The binder covers a largely hydrophobic surface of a bacterial AraC family transcriptional regulator, formed by helices, strands and loops, with aromatic side chains at its center and charged ones along the rim. All structures and outcomes here are computed, and none has been tested experimentally.

Target: MILERKTIGGFNIIGLSIRTDNAEGKAADHINALWQMFYEEDALSKITSRTDDTIYAVYSDYEGDHTKPYRFTIGCRVDDDSVIPDNMDLRHIPKAQYACAKARGEQPRALIEKWQEIWGSDLKRSYEVDFEIYGPDFFDPEKREVPIYLSLEAGA

Starting minibinder, 85 residues: MRKPKTKEELKEVLREIYERHLTEPDAHEFFRPVYEKTMRLADEAKDAEEARKIIKKELIRGVGEFAKREGGPGHHVFPPLLDLL

Predicted structure:
């Protein structure tokens, strides 16, 4: 699998988090409950320090590789010194060169198949932090594109 | 991006979500009854604020049910569409 490499400057995300894993539909249940809470509590509006309305889905604090538990966060980019709302968490996205995969087309198949391709590949992932971006390219019905940024091992 | 402010605008965004974003065949078929019910409930809402809450609630519930049936970790692409509302 050959992916574009992109350097991302470090930044922070504030949002709602849960711990989950991909076994037996567990991630689907936990993630849907998190999105339900996000919208029912108007979480976007509560992240008053957000730099824009772009939504990030962040995978972090892996207990191993993709087959083990991890933390999933839904949130927005914020500047340094931001106040963290009650029951929300801050996640740091490190400055690094990431592999970038693009899940474009019919959803959810495009995202599902892209992740399956990543999991089946020999890409040297570090599992430090990975993230998906839900911005203008995703909301454009002619693109429906979700970029996926993947942490890499040093020298990968 | 300007958020919809009236019931008519909200119903048009719901239609766009269904017709232009929920286009994978399995999703389109699953969400047809969800879309039809949600449109009726939004039309019956007393004002735009009530309609917005109804649409978001019914869509996120439907996404959860779809995710349970289809499995897989990637179906969470649908909830961000609620930000159009």

At the start, binder helix 4 lies across target W35, Y39, P108, Y134, F138 and F139. The end of binder helix 1 and the following loop meet the target's loops around E106 and P141, while binder helix 3 rests near target N32 and Q36.

## Design 1: P33K+P80F

The calculation strongly disfavors P33K+P80F, and no reliable pose emerges. Binder P33, in helix 2, has no stable contact to lose, whereas P80, in helix 4, sits against target W35 and Y134. Phenylalanine may be too large there, but either replacement could be responsible.

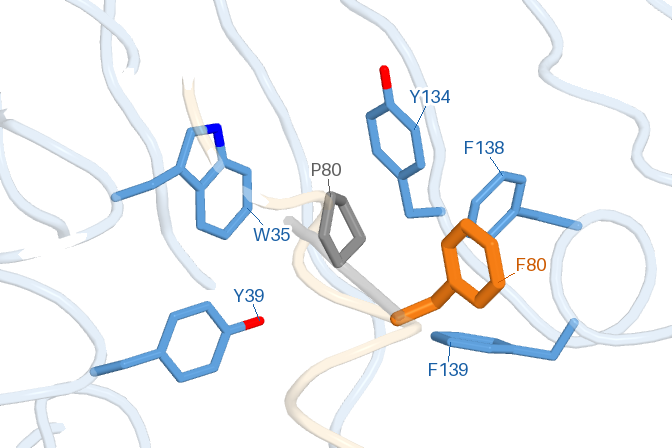
P80F laid onto the earlier pose near target W35, Y39, Y134, F138 and F139, with the old side chain gray, the new one orange and target residues blue. Each close-up shows one of several predicted models, with close polar atoms joined by dashes; the discussion ignores those that don't recur across predictions.

## Design 2: G74A

With G74A, the modelled interaction gets weaker. Binder G74, in the loop before helix 4, lightly brushes target P108, L111 and I112; alanine brushes only P108. The pose shifts, separating binder F66 from target P108 and binder V77 from target Y134. The loop may need glycine's small size or backbone freedom.

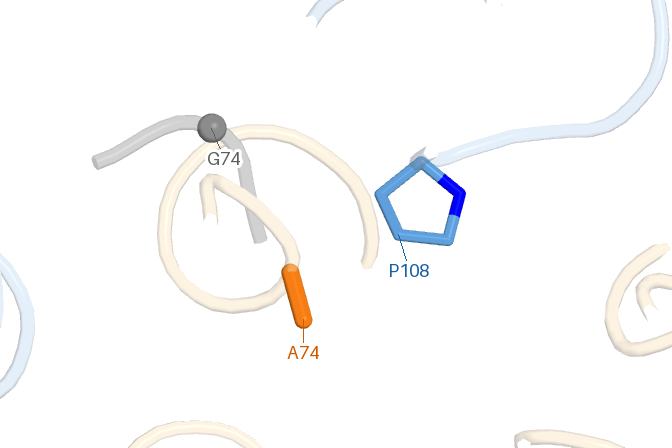
G74A near target P108, with the old binder laid onto the new pose.

## Design 3: P80V

P80V alone is predicted to be very harmful, and the model cannot place the binder with confidence. Valine is hydrophobic and close to proline in size, so the ring's fit against target W35 and Y134, or its restraint on the backbone, probably matters. The starting sequence remains the working design.

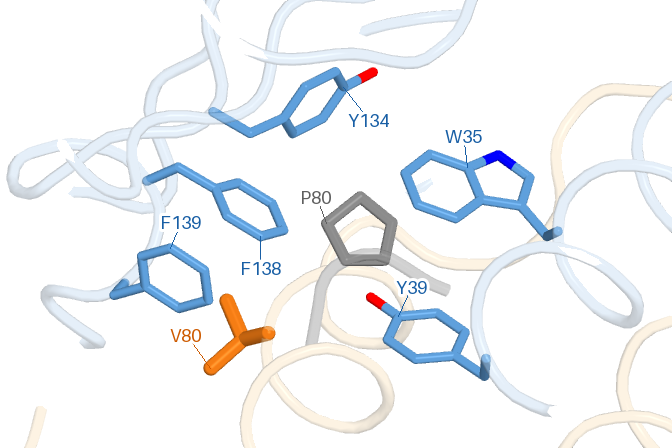
P80V laid onto the earlier pose near target W35, Y39, Y134, F138 and F139.

## Design 4: H21F

H21F makes the modelled interaction stronger. In binder helix 1, histidine lies against target F139 and P141; phenylalanine keeps these contacts and also reaches D140 and R144. A larger, nonpolar ring plausibly covers this loop better. Elsewhere, binder D83 gains contact with target F139, while binder H76 loses its hydrogen bond to target Y59. H21F enters the working design.

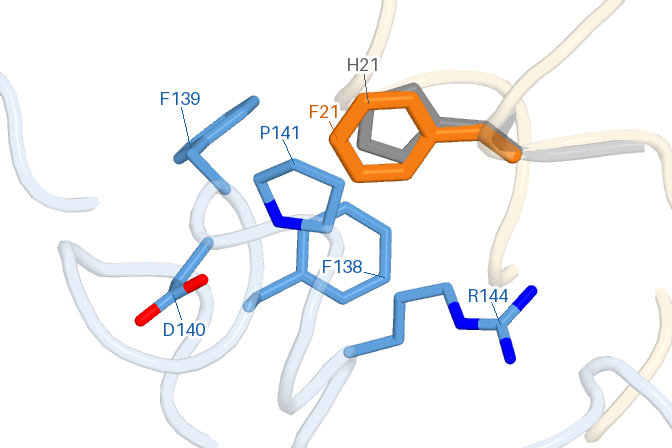
H21F near target F138, F139, D140, P141 and R144.

## Design 5: G64N+E70A

The modelled interaction is much weaker with G64N+E70A. Both positions are in binder helix 3. G64 only grazes target N32 and Q36, and asparagine adds a hydrogen bond to Q36, but binder A67 loses contact with target N32. Position 70 has no lasting contact either way. Crowding at 64 is possible, though the two effects cannot be separated.

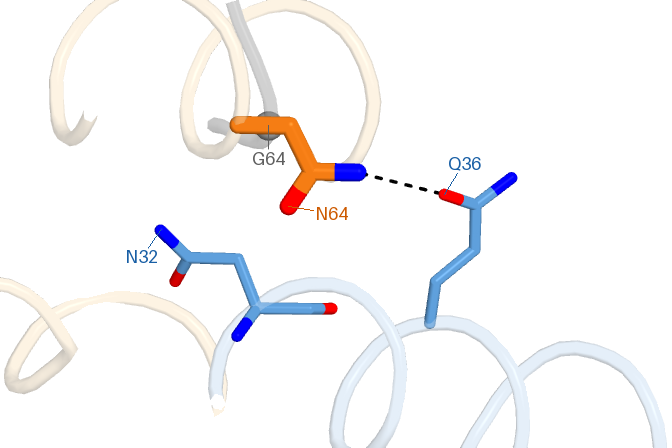
G64N near target N32 and Q36.

## Design 6: K68E+D83N

The calculation favors K68E+D83N. In binder helix 3, K68 has no stable contact and glutamate just skims target N32. In helix 4, N83 keeps aspartate's hydrogen bond to target Y39 and its contact with F139, adding contact with I55 and a hydrogen bond to the backbone of D53.

Unlike aspartate, the amide can donate a hydrogen bond, and it brings no negative charge toward target D53. That suggests a benefit at 83, although neither replacement is tested alone. Both join the working design.

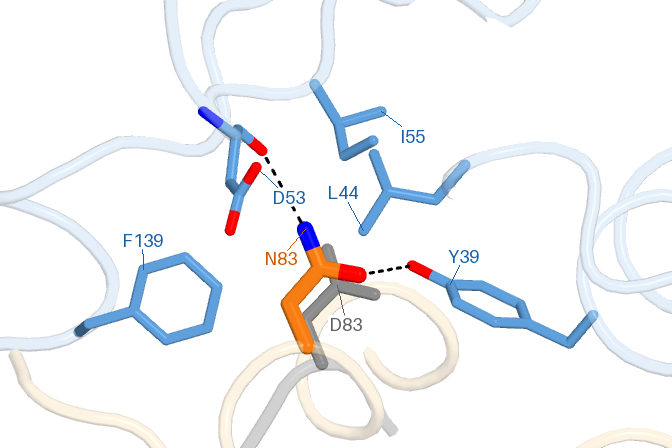
D83N near target Y39, L44, D53, I55 and F139.

## Design 7: G74W

G74W is strongly disfavored by the calculation. Where the loop glycine makes only glancing contact, tryptophan presses against target L111, I112, W115 and W119. However, binder E24 loses contact with target Q107 and its hydrogen bond to the R109 backbone, and binder G64 loses its backbone hydrogen bond to target N32. As with alanine, a side chain here seems to disturb the wider fit.

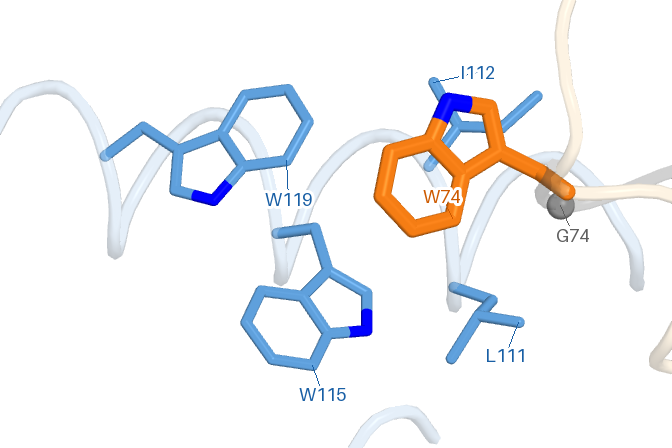
G74W near target L111, I112, W115 and W119.

## Design 8: T23K+F78I

T23K+F78I greatly weakens the modelled interaction. Binder T23, in the loop after helix 1, hydrogen-bonds to target E106 and R144; lysine loses these bonds and puts a positive charge beside R144. In helix 4, F78 lies against target Q107 and P108, while the smaller isoleucine makes no lasting contact. Either loss could contribute.

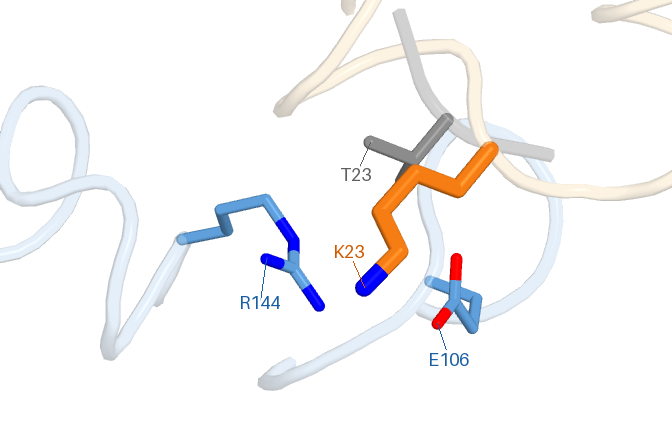
T23K near target E106 and R144.

## Design 9: P79E

P79E is predicted to be harmless, with no clear gain. Binder P79, in helix 4, rests on target W35 and Y39. Glutamate keeps the W35 contact and trades Y39 for a hydrogen bond to Q36, perhaps an even exchange. The working design keeps proline.

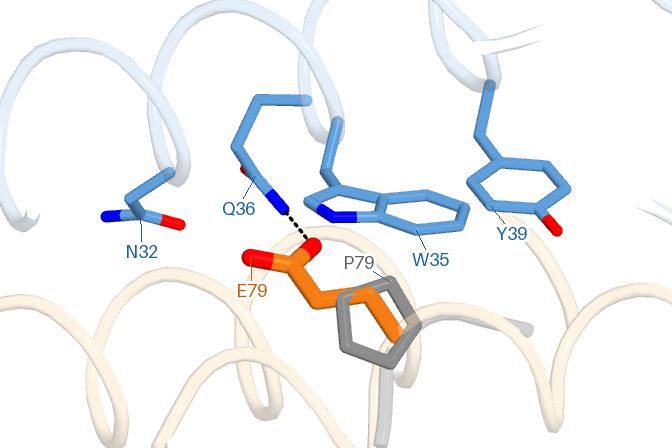
P79E near target N32, W35, Q36 and Y39.

## Design 10: F66V

The modelled interaction gets far weaker with F66V. From binder helix 3, phenylalanine reaches target P108, which the shorter valine does not. Binder F21 also loses contact with target D140, and binder E24 with target Q107 and R109. The ring may therefore help hold neighboring parts of the binder in position.

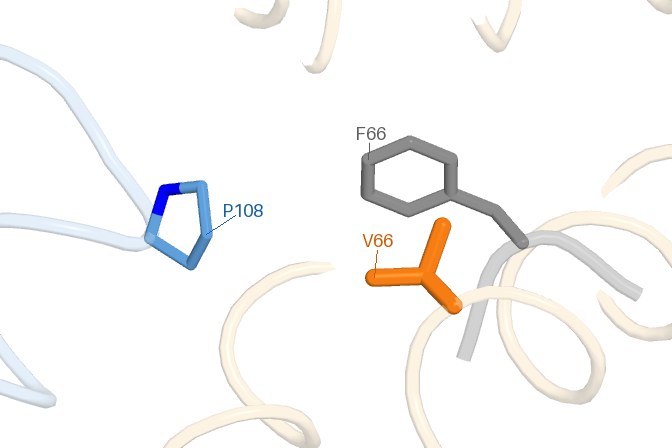
F66V near target P108.

## Design 11: P79W

P79W is predicted to be helpful. Tryptophan keeps proline's contacts with target W35 and Y39, adds Q36 and hydrogen-bonds to N32. Its broad ring and NH donor appear to suit this mixed aromatic and polar helix face, combining the Y39 contact that glutamate gives up with a polar bond. Binder P73 also gains contact with target W119, though binder H76 loses its hydrogen bond to the target A28 backbone. P79W is carried forward.

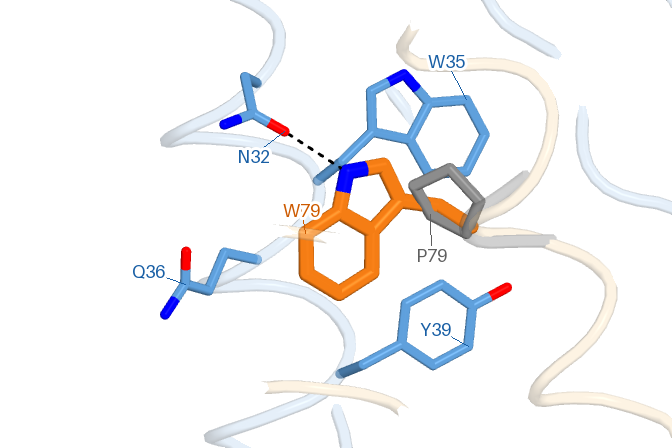
P79W near target N32, W35, Q36 and Y39.

## Design 12: E68D

E68D leaves the modelled interaction about the same. Glutamate in binder helix 3 only skims target N32, and aspartate sits near the like charge of target D29. Binder H76 loses its hydrogen bond to target Y134. These contacts do not explain the lack of a penalty. The working design retains E68.

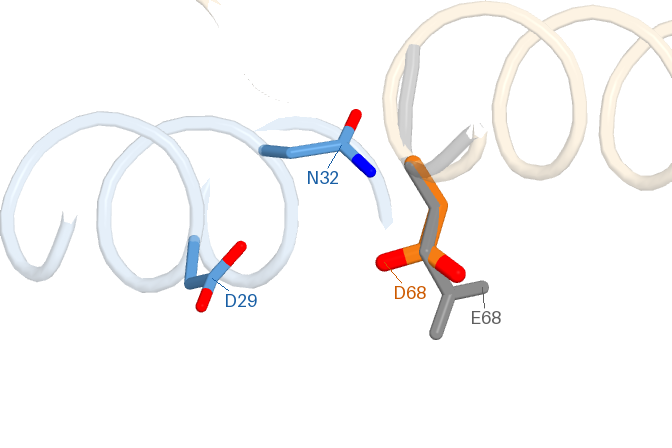
E68D near target D29 and N32.

## Design 13: E24D

The calculation is essentially indifferent to E24D. At this binder loop position, both residues touch target E106 and P108 and hydrogen-bond to E106 through their own backbone. The shorter aspartate loses the bond to the target R109 backbone, which appears dispensable by itself. E24 stays.

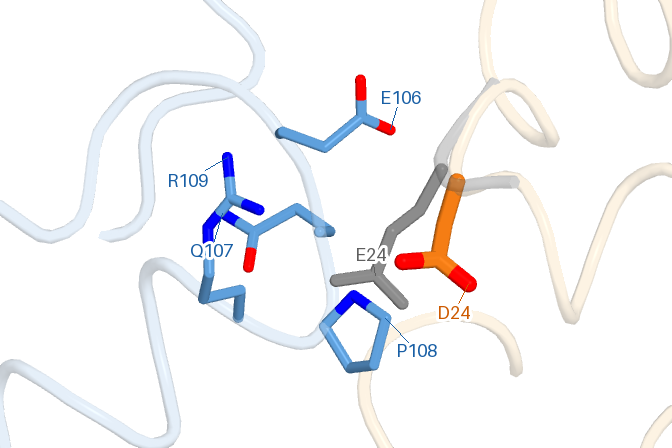
E24D near target E106, Q107, P108 and R109.

## Design 14: T23A

T23A is predicted to be harmful. Alanine lacks the hydroxyl of binder T23, so the hydrogen bonds to target E106 and R144 give way to faint contact. Binder H76 also loses its bond to target E132. This single replacement suggests that the hydroxyl matters, and lysine's loss of the same bonds is consistent with that.

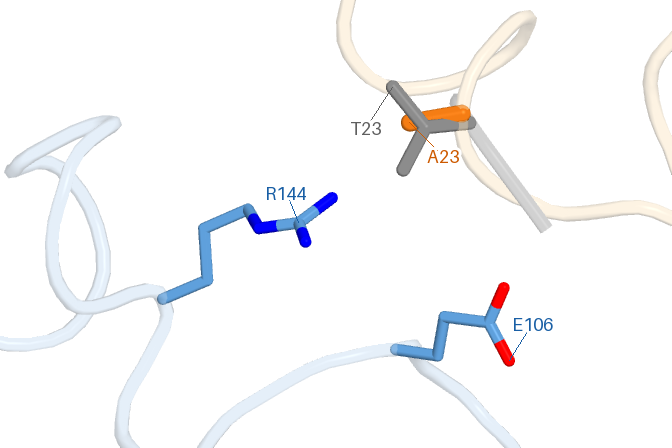
T23A near target E106 and R144.

## Design 15: L81V

With L81V, the modelled interaction hardly changes. Leucine and valine in binder helix 4 both lie against target F138. Binder P80 gains contact with that ring as V77 loses it, and binder H76 loses its bond to target Y134. A smaller hydrophobic side chain seems sufficient, but the working design keeps leucine.

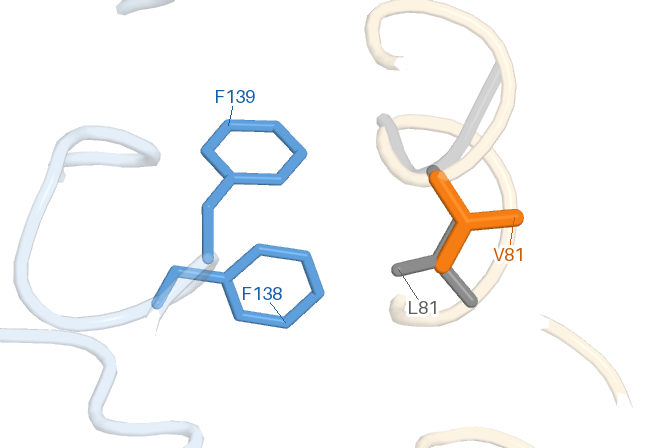
L81V near target F138 and F139.

## The resulting binder

The best overall is design 11, carrying H21F+K68E+P79W+D83N. Its modelled interaction is much stronger than the starting binder's, and its interface is predicted with confidence.

Final sequence: MRKPKTKEELKEVLREIYERFLTEPDAHEFFRPVYEKTMRLADEAKDAEEARKIIKKELIRGVGEFAEREGGPGHHVFWPLLNLL

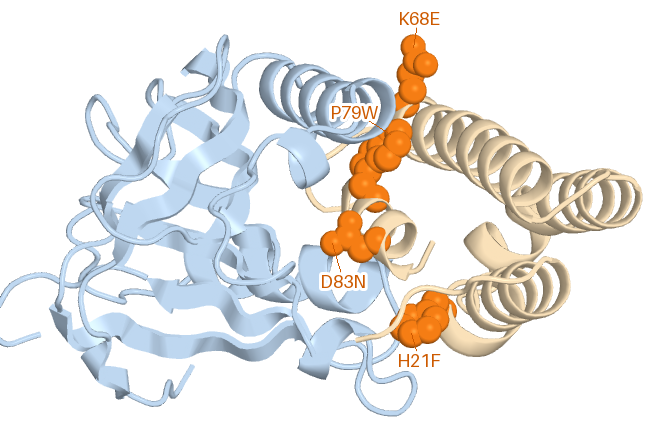
The whole final complex, with the target pale blue, the binder pale orange and side chains that differ from the start as orange spheres.

## What the target wants

The predictions favor an interface carried by binder helix 4. There, P80 fits against target W35 and Y134, and tryptophan at 79 covers the neighboring helix face while bonding to target N32. Binder H76, V77 and F78 supply further contacts, though their separate contributions are untested. Either leucine or valine serves at 81. Asparagine at 83 looks suitable beside target Y39 and D53, but is favored only in combination with K68E.

Outside that helix, the calculation prefers phenylalanine at binder 21 against target F139 and P141, threonine at 23 between target E106 and R144, phenylalanine at 66 near target P108, and glycine at 74. Binder positions 24 and 68 accept either acidic residue.

The predictions argue against replacing binder P80, adding a side chain at 74, shrinking 66 or removing the hydroxyl at 23. Extra local contacts, as with G74W, can accompany a much weaker modelled interaction when contacts elsewhere are lost.